Designing a minibinder against an anti-sigma factor antagonist

The target is an anti-sigma factor antagonist from Bacteroidota: MKITIDRTDEGFLVVLNGRVDTTNYNAFENSIAHLYNEKGAAIYLDCSGLDYISSSGLRIFLTLQKKVKVQGGMLKIFAMQPQIKEIFDISGFSSIFSIYPDYETAKHAG

The starting binder has 86 residues: MSASEKKKIELLEILGEGNKDKVLEIIKEYGKNEEDLDDFKDEKVDAFFDKDGPDEDEIDDLIIIFAASGVLRYLIKLAEEKEENQ

Predicted complex (target, then binder):
């Protein structure tokens, strides 16, 4: 699992590469936990390199979504791989998260 | 293993990790009516966002319910495909 975080004009761009599972979800959360306190920030989550996400990773997505919303910001997910997107669609998680095909679409939404 | 069983296992592994028994309990309780499950999911989502800060139990509840929903919707989709192929 490899994570990069860069500041943007309105928040942060978080790039995920590899897998999020029970062996590394704590390291994932530790890397992004400072975003929990960023007021009014747009958090862009680039999932183009995310090959697998377990329930442990989903807990962190849900936690980030709620904490950022409480701070007046938003979480925008983009470039989700088709096999992961299908699971989000059929389970209903697509209705909870704002998911876009690419970064430019996510930046200009809403 | 059939494509149906592989997808169901995939959903359970991703969404129901460590909570498979609870996922199956939701499926047994709500499996006769997809609309009832959707209503139950909406109630849990509303409760999750109506509280200050996240709660581990509320996050687990969402994941378990959505895993159950995914399994049920997938099984319904497979049943519809079988009818079309007859």
């Amino acid at each position: 699992m490899k994570i990069t975080i860069d500041r943007t004009d309105e928040g942060f761009l978080v790039v995920l590469n590899g897998r999020v599972d029970t062996t590394n979800y704590n390291a994932f959360e530790n890397s992004i936990a400072h975003l929990y306190n960023e007021k009014g920030a747009a958090i862009y989550l680039d999932c183009s390199g995310l090959d697998y996400i377990s329930s442990s990773g989903l807990r962190i997505f849900l936690t980030l979504q709620k904490k950022v919303k409480v701070q007046g910001g938003m979480l925008k997910i983009f470039a989700m791989q088709p096999q992961i997107k299908e699971i989000f669609d059929i389970s209903g998680f697509s209705s909870i998260f704002s998911i876009y095909p690419d970064y430019e679409t996510a930046k200009h939404a809403g | 293993m059939s494509a149906s069983e592989k997808k169901k296992i995939e959903l359970l592994e991703i969404l129901g990790e460590g909570n498979k028994d609870k996922v199956l309990e939701i499926i047994k309780e709500y499996g006769k009516n997809e609309e009832d499950l959707d209503d139950f999911k909406d109630e849990k989502v509303d409760a999750f966002f109506d509280k200050d800060g996240p709660d581990e139990d509320e996050i687990d509840d969402l994941i378990i319910i959505f895993a159950a929903s995914g399994v049920l919707r997938y099984l319904i989709k497979l049943a519809e495909e079988k009818e079309e192929n007859q």

All structures and binding effects here are model predictions, so experiments might show something different.

Q: What happens when the starting binder takes the swaps Ile14Leu, Lys51Gly and Glu58Ser?

A: Predicted affinity is about the same, so the start remains the working design. In the binder's first helix, Leu14 still rests against target Tyr52 but loses the backbone hydrogen bond to target Ser55. Loop residue Gly51 gives up its backbone bond to target Lys66, and position 58 has little contact to lose.

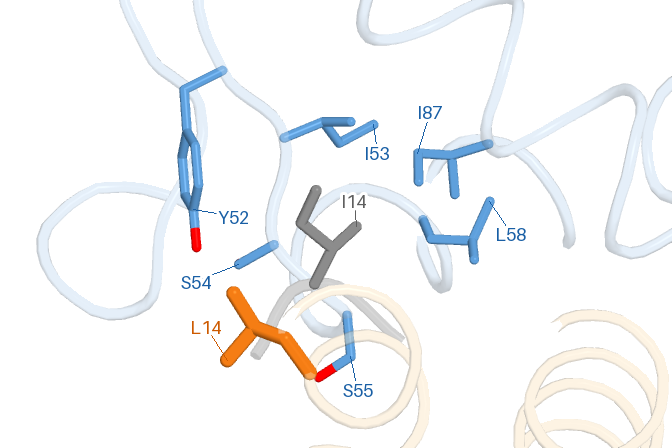
Ile14Leu near target Tyr52, Ser55 and Leu58, with the old side chain gray, the new one orange and target residues blue. Only one of the repeated predictions is pictured each time, with dashes for its possible hydrogen bonds; the discussion ignores those that don't recur across predictions.

Q: How does a design with Pro54Val, Ile63Met and Tyr74Gln fare?

A: Its predicted affinity is higher, and it becomes the working design. The binder's loop residue Val54 keeps proline's contacts with target Lys66 and Lys67 and adds Thr63. In the fourth helix, the longer, flexible Met63 stays on target Leu58 while trading Arg59 and Leu62 for Ser55 and Phe93. Gln74 largely lets go of target Ile90. Better nonpolar packing may explain the gain, though no swap is tested alone.

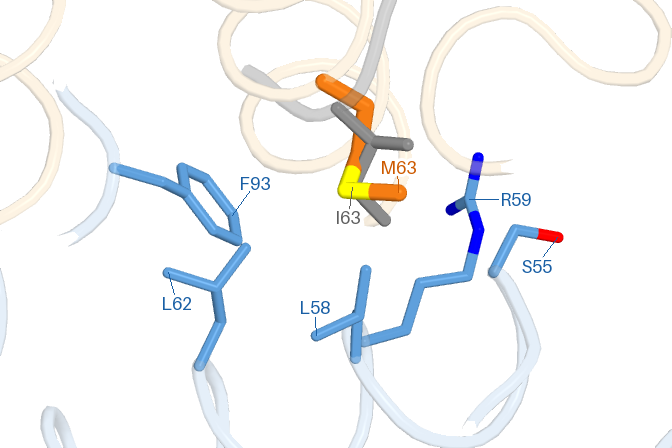
Ile63Met among target Ser55, Leu58, Arg59, Leu62 and Phe93.

Q: What comes of Asp52Tyr, Val54Glu and Leu62Trp?

A: Predicted affinity is far lower, and the binder cannot be placed reliably. In the working design, loop residue Asp52 lies against target Val70, Val54 against target Thr63, Lys66 and Lys67, and binder Leu62 only grazes target Leu62. Bulky rings and a charge in place of valine may disturb this fit.

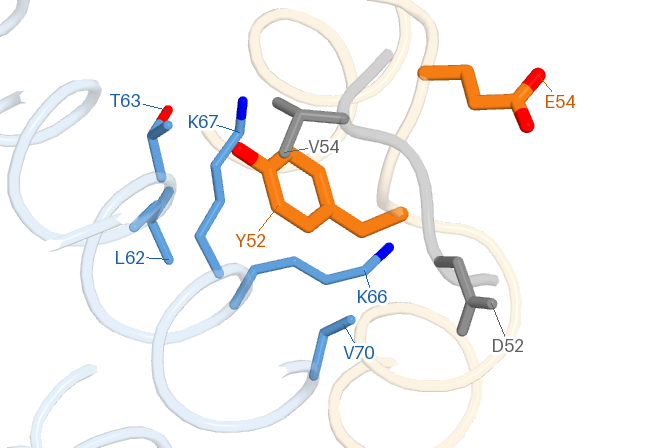
Asp52Tyr and Val54Glu laid onto the earlier pose, near target Thr63, Lys66, Lys67 and Val70.

Q: And Leu15Asn, Phe48Asp, Asp52Trp and Gly53Ala?

A: This design has far lower predicted affinity and no dependable binding arrangement. Polar groups replace the binder's Leu15, which touches target Phe93, and Phe48, which lies along target Lys66. Gly53, whose backbone bonds to that lysine, becomes less flexible as alanine. Lost packing or a strained loop could be responsible.

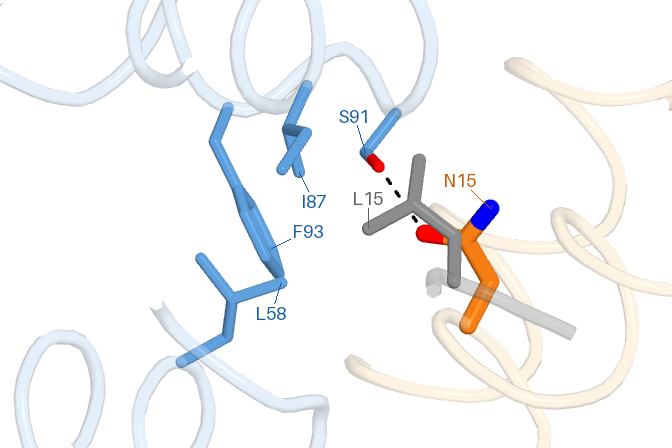
Leu15Asn with target Leu58, Ile87, Ser91 and Phe93.

Q: What do Lys7Glu, Leu11Lys, Leu15His and Glu17Asp do?

A: They leave predicted affinity lower, and are set aside. Binder position 7 loses its salt bridge to target Glu86, although the binder's Lys8 takes over. Lys11 keeps target Ile87 but loses Ser91, His15 moves from target Phe93 to Leu58 and Ile87, and the shorter Asp17 no longer hydrogen bonds to target Ser55. Polar groups probably suit this largely nonpolar patch less well than leucines.

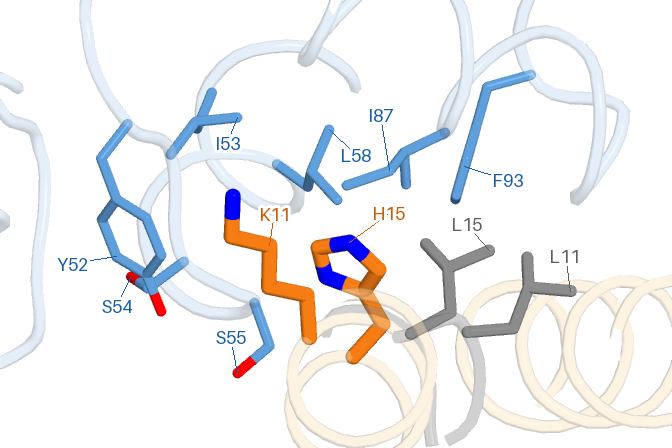
Leu15His and Leu11Lys near target Leu58, Ile87 and Phe93.

Q: How do Ala3Lys, Ile14Leu, Lys32Asp and Lys51Gly perform together?

A: Predicted affinity is higher, making this the working design. Leu14 shifts from target Leu58 to Ile53 and Ser54. Gly51 drops its backbone bond to target Lys66, but the binder's Asp50 supplies one instead. Binder positions 3 and 32 make no lasting contact. Since Ile14Leu and Lys51Gly bring no gain in the first design, either their surroundings or the other swaps may matter.

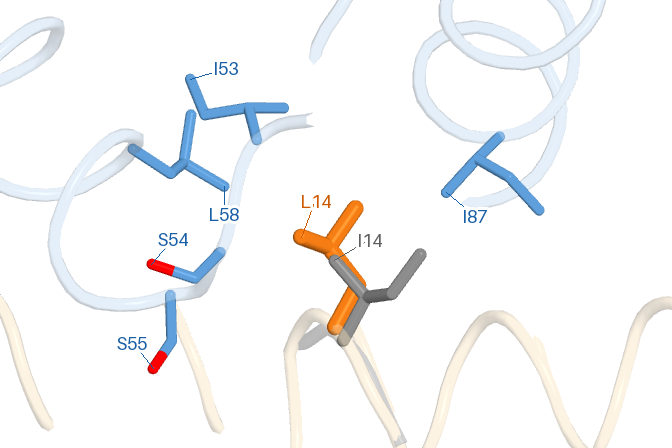
Ile14Leu beside target Ile53, Ser54 and Leu58.

Q: What is the effect of Glu10His, Leu15Gln and Phe66Ile?

A: Predicted affinity comes out far lower. His10 gains contact with target Tyr52 and a hydrogen bond to the backbone of target Ile53, but Gln15 leaves target Phe93. In the fourth helix, Ile66 retains target Phe93 and Ile96 without reaching Ser91 and Gly92 as the ring does. The lost coverage seems to outweigh the new bond.

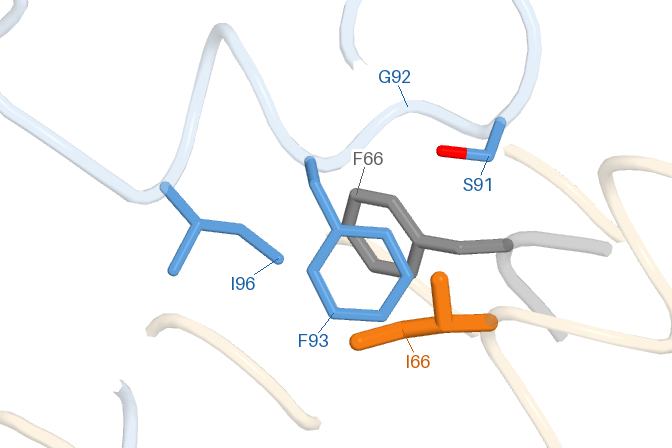
Phe66Ile facing target Ser91, Gly92, Phe93 and Ile96.

Q: What about Phe48Trp, Phe66Asn and Gln74Asp?

A: Here predicted affinity is much lower. Trp48, in the third helix, preserves phenylalanine's contacts and adds a hydrogen bond to target Gln65. However, small, polar Asn66 keeps only target Phe93, and Asp74 loses target Ile90. Removing the ring at binder position 66 is again a likely cause.

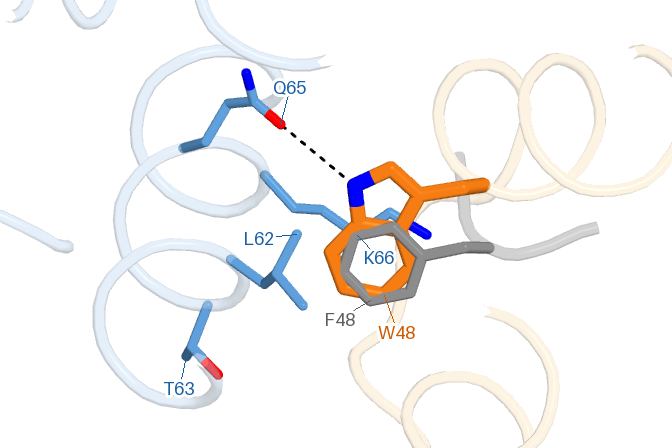
Phe48Trp next to target Leu62, Gln65 and Lys66.

Q: How does the binder respond to Gly53Gln, Ile59Tyr and Phe66Trp?

A: Its predicted affinity is far lower, with no trustworthy model of the complex. Each swap enlarges an interface residue: Gly53 at target Lys66, Ile59 at target Arg59, and Phe66 at the patch around target Phe93. Crowding is plausible, but there are no new contacts to confirm it.

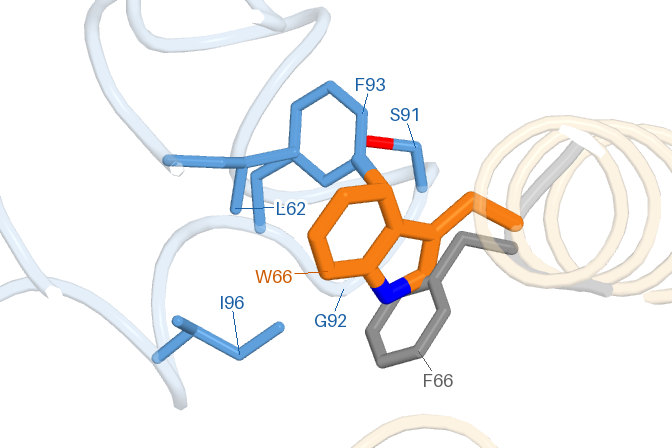
Phe66Trp with target Ser91, Gly92, Phe93 and Ile96.

Q: What follows from Phe49Asp, Glu56Phe and Leu62Asn?

A: Predicted affinity is much lower, and the binder's placement is uncertain. The swaps remove the Phe49 ring from target Gln65, Lys66 and Ile96, and the Glu56 charge that pairs with target Arg59. Binder Leu62 has only glancing contacts, though asparagine there could weaken its helix.

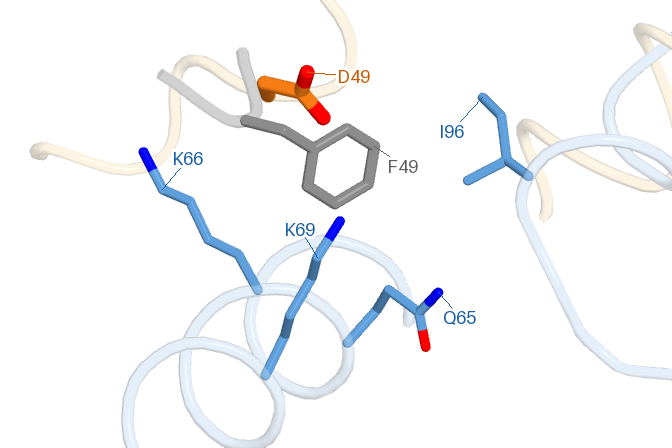
Phe49Asp laid onto the earlier pose, near target Gln65, Lys66, Lys69 and Ile96.

Q: How do Glu10His, Phe49Leu and Asp60Leu compare with the working design?

A: They give far lower predicted affinity. His10 adds target Tyr52, but Leu49 only brushes target Gln65, Lys66 and Lys69 and misses Ile96. Uncharged Leu60 cannot keep the salt bridge to target Arg59. Losing the ring, the charge or both probably accounts for the drop.

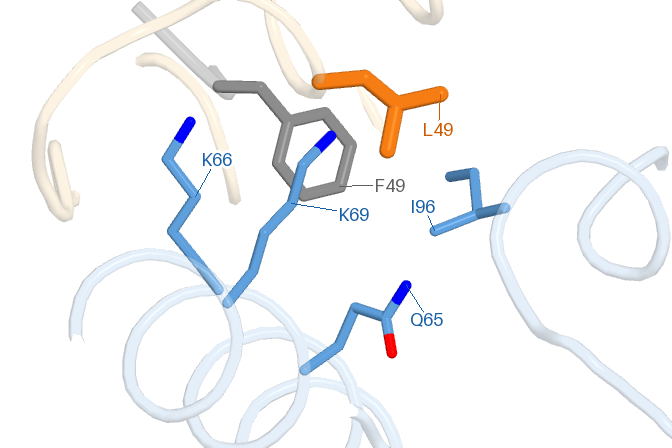
Phe49Leu beside target Gln65, Lys66, Lys69 and Ile96.

Q: What happens with Ile59Thr, Met63Ile and Ser69Ala, all in the fourth helix?

A: Predicted affinity is essentially unchanged, and the working design stays. Thr59 holds target Arg59 and adds Leu62. Ile63 returns to its starting contacts, target Leu58, Arg59 and Leu62, while Ala69, like serine, only skims target Ser91. This suggests that methionine is not essential at binder position 63.

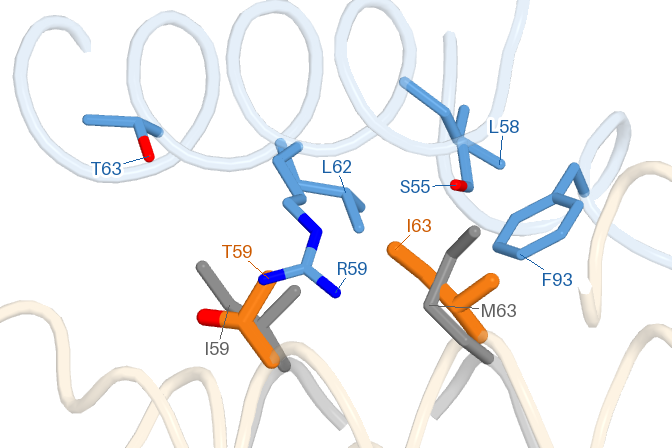
Met63Ile and Ile59Thr near target Leu58, Arg59 and Leu62.

Q: What do Lys7Asn, Glu10Arg and Glu56Asp bring?

A: Predicted affinity is higher, and these swaps join the working design. The long Arg10 keeps target Ile87, lies against Tyr52 and hydrogen bonds to the target's Ile53 backbone. Asn7 rests on target Ile87 and Ile90, while the salt bridge to target Glu86 passes to the binder's Lys3. The shorter Asp56 loses its bridge to target Arg59. The first helix's wider reach may more than repay that loss.

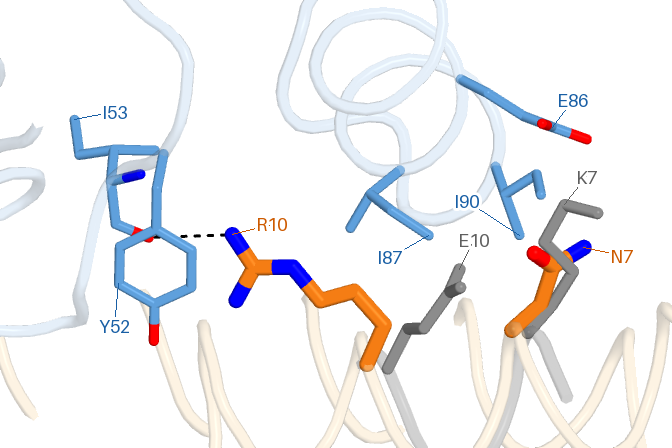
Lys7Asn and Glu10Arg with target Tyr52, Ile53, Glu86, Ile87 and Ile90.

Q: And a design carrying Gly16Pro, Ile27Val and Ile59Thr?

A: Predicted affinity stays about level, so it is not adopted. Thr59 touches target Arg59 as isoleucine does, Pro16 only grazes the target, and Val27 makes no steady contact. New hydrogen bonds, including one from binder Asn7 to target Glu86, may offset packing lost by the binder's Leu14.

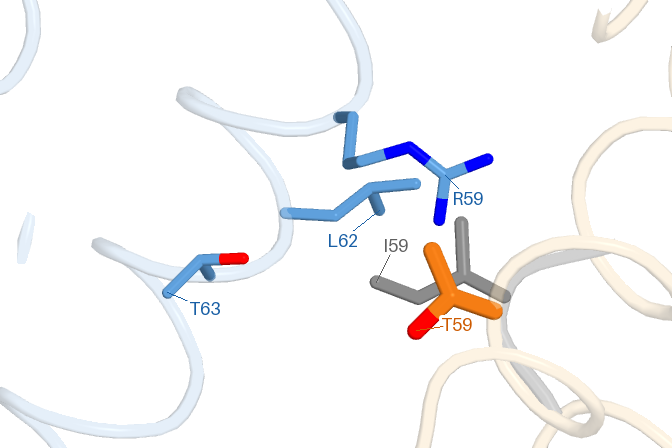
Ile59Thr near target Arg59, Leu62 and Thr63.

Q: What results from Lys41Val, Lys44Thr, Glu80Lys and Lys82Arg?

A: There is little change in predicted affinity, and the working design stands. Binder Lys41 has only a faint contact with target Ser91, which valine loses. The other positions have no steady contact before or after, which probably explains their tolerance.

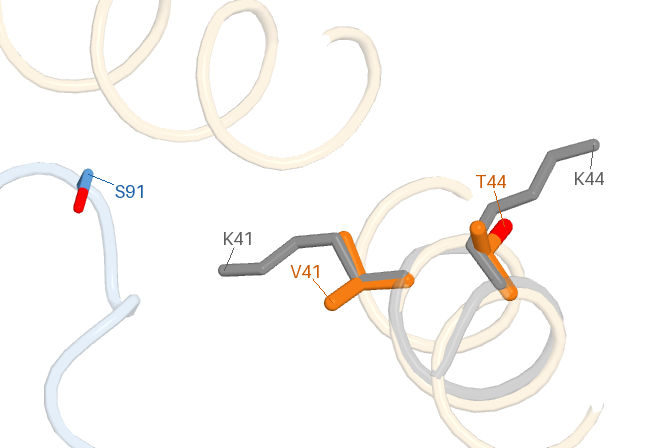
Lys41Val and Lys44Thr with target Ser91.

Q: How do Leu14Thr, Lys41Ser and Phe48Met fare?

A: Predicted affinity is far lower. Leu14 nestles among target Ile53, Ser54, Leu58 and Phe88, whereas the smaller, more polar Thr14 merely brushes target Ser55. The bridge from binder Lys3 to target Glu86 also disappears. Met48 keeps phenylalanine's contacts and position 41 has little to lose, so Leu14Thr is the likeliest cause.

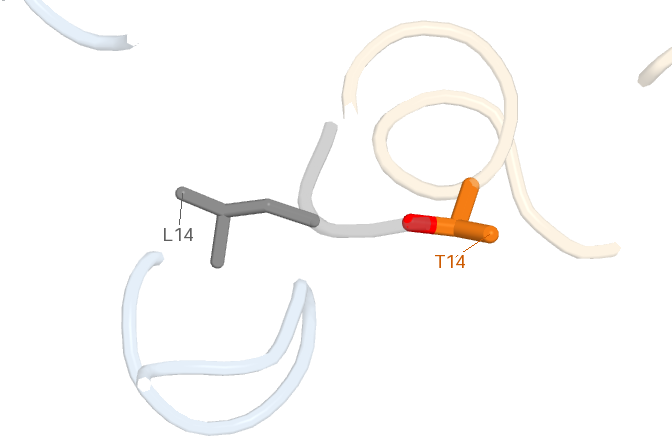
Leu14Thr, with the old binder laid onto the new pose and no target residue close enough to draw.

Q: What about Lys41Arg, Gly53Val, Asp56Ile and Met63Asn?

A: Much lower predicted affinity results, and no convincing complex emerges. Branched valine may distort the loop where Gly53 bonds to target Lys66, and asparagine is a short, polar substitute for Met63 against target Ser55, Arg59 and Leu62. Binder Lys41 and Asp56 have only marginal contacts to give up.

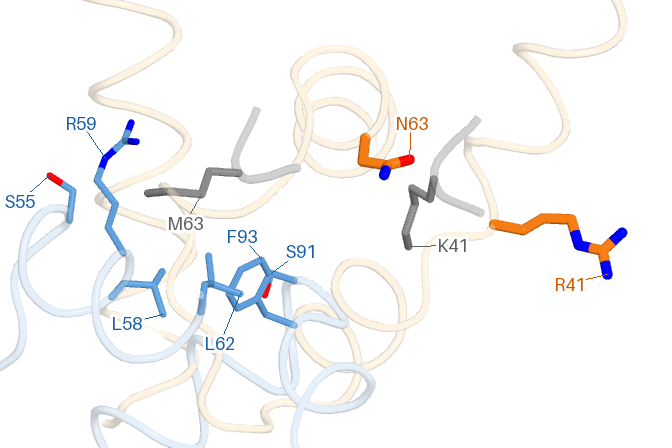
Met63Asn and Lys41Arg laid onto the earlier pose, near target Ser55, Arg59, Leu62 and Ser91.

Q: What is the effect of Leu11Thr, Leu15Phe and Met63Trp?

A: Predicted affinity is far lower. Phe15 keeps target Leu58 and Phe93 and adds Ser91, while Trp63 gains target Leu58 and Phe93 but leaves Leu62. Thr11 exchanges target Ile87 and Ser91 for Ile90, and binder Lys3 loses its salt bridge. Large rings meeting on the same patch may displace the first helix, though the contacts do not settle this.

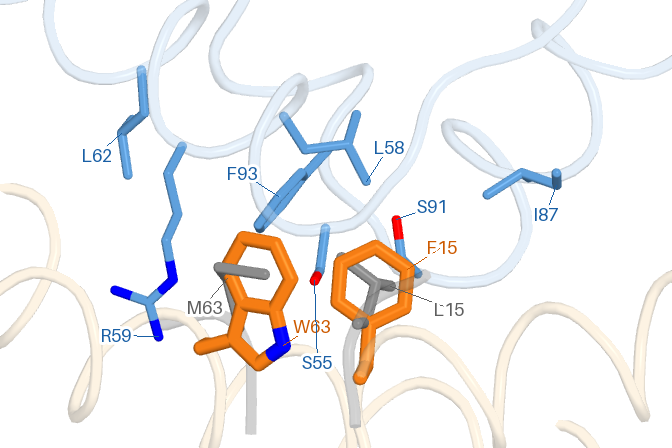
Met63Trp and Leu15Phe around target Leu58, Arg59, Ser91 and Phe93.

The best design overall has far higher predicted affinity than the start and a confidently modelled interface. It carries Ala3Lys, Lys7Asn, Glu10Arg, Ile14Leu, Lys32Asp, Lys51Gly, Pro54Val, Glu56Asp, Ile63Met and Tyr74Gln.

Its sequence is: MSKSEKNKIRLLELLGEGNKDKVLEIIKEYGDNEEDLDDFKDEKVDAFFDGDGVDDDEIDDLMIIFAASGVLRQLIKLAEEKEENQ

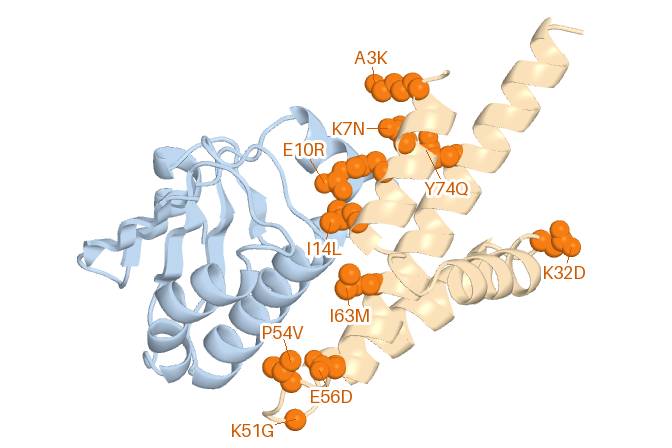
The final complex, with the target pale blue, the binder pale orange and side chains that differ from the start as orange spheres.

Because the swaps come in groups, preferences at single positions are inferences. Along the binder's first helix, the predictions favor leucines at 11, 14 and 15 against the nonpolar surface of target Leu58, Ile87, Phe88 and Phe93. Beside them, they favor Arg10 reaching target Tyr52 and the Ile53 backbone, and a lysine near target Glu86.

Elsewhere they favor phenylalanines at binder positions 48 and 49 along target Lys66, and at 66 over target Phe93 and Ile96. The preferred binder loop has Gly53 for a backbone bond to target Lys66 and Val54 for packing. The fourth helix does best with methionine or isoleucine at 63 and an acid at 60 facing target Arg59.

The predictions disfavor designs that put polar or charged groups at these nonpolar anchors, replace Gly53 or Phe66, or crowd the interface with larger rings. An added hydrogen bond does not appear to make up for a lost anchor.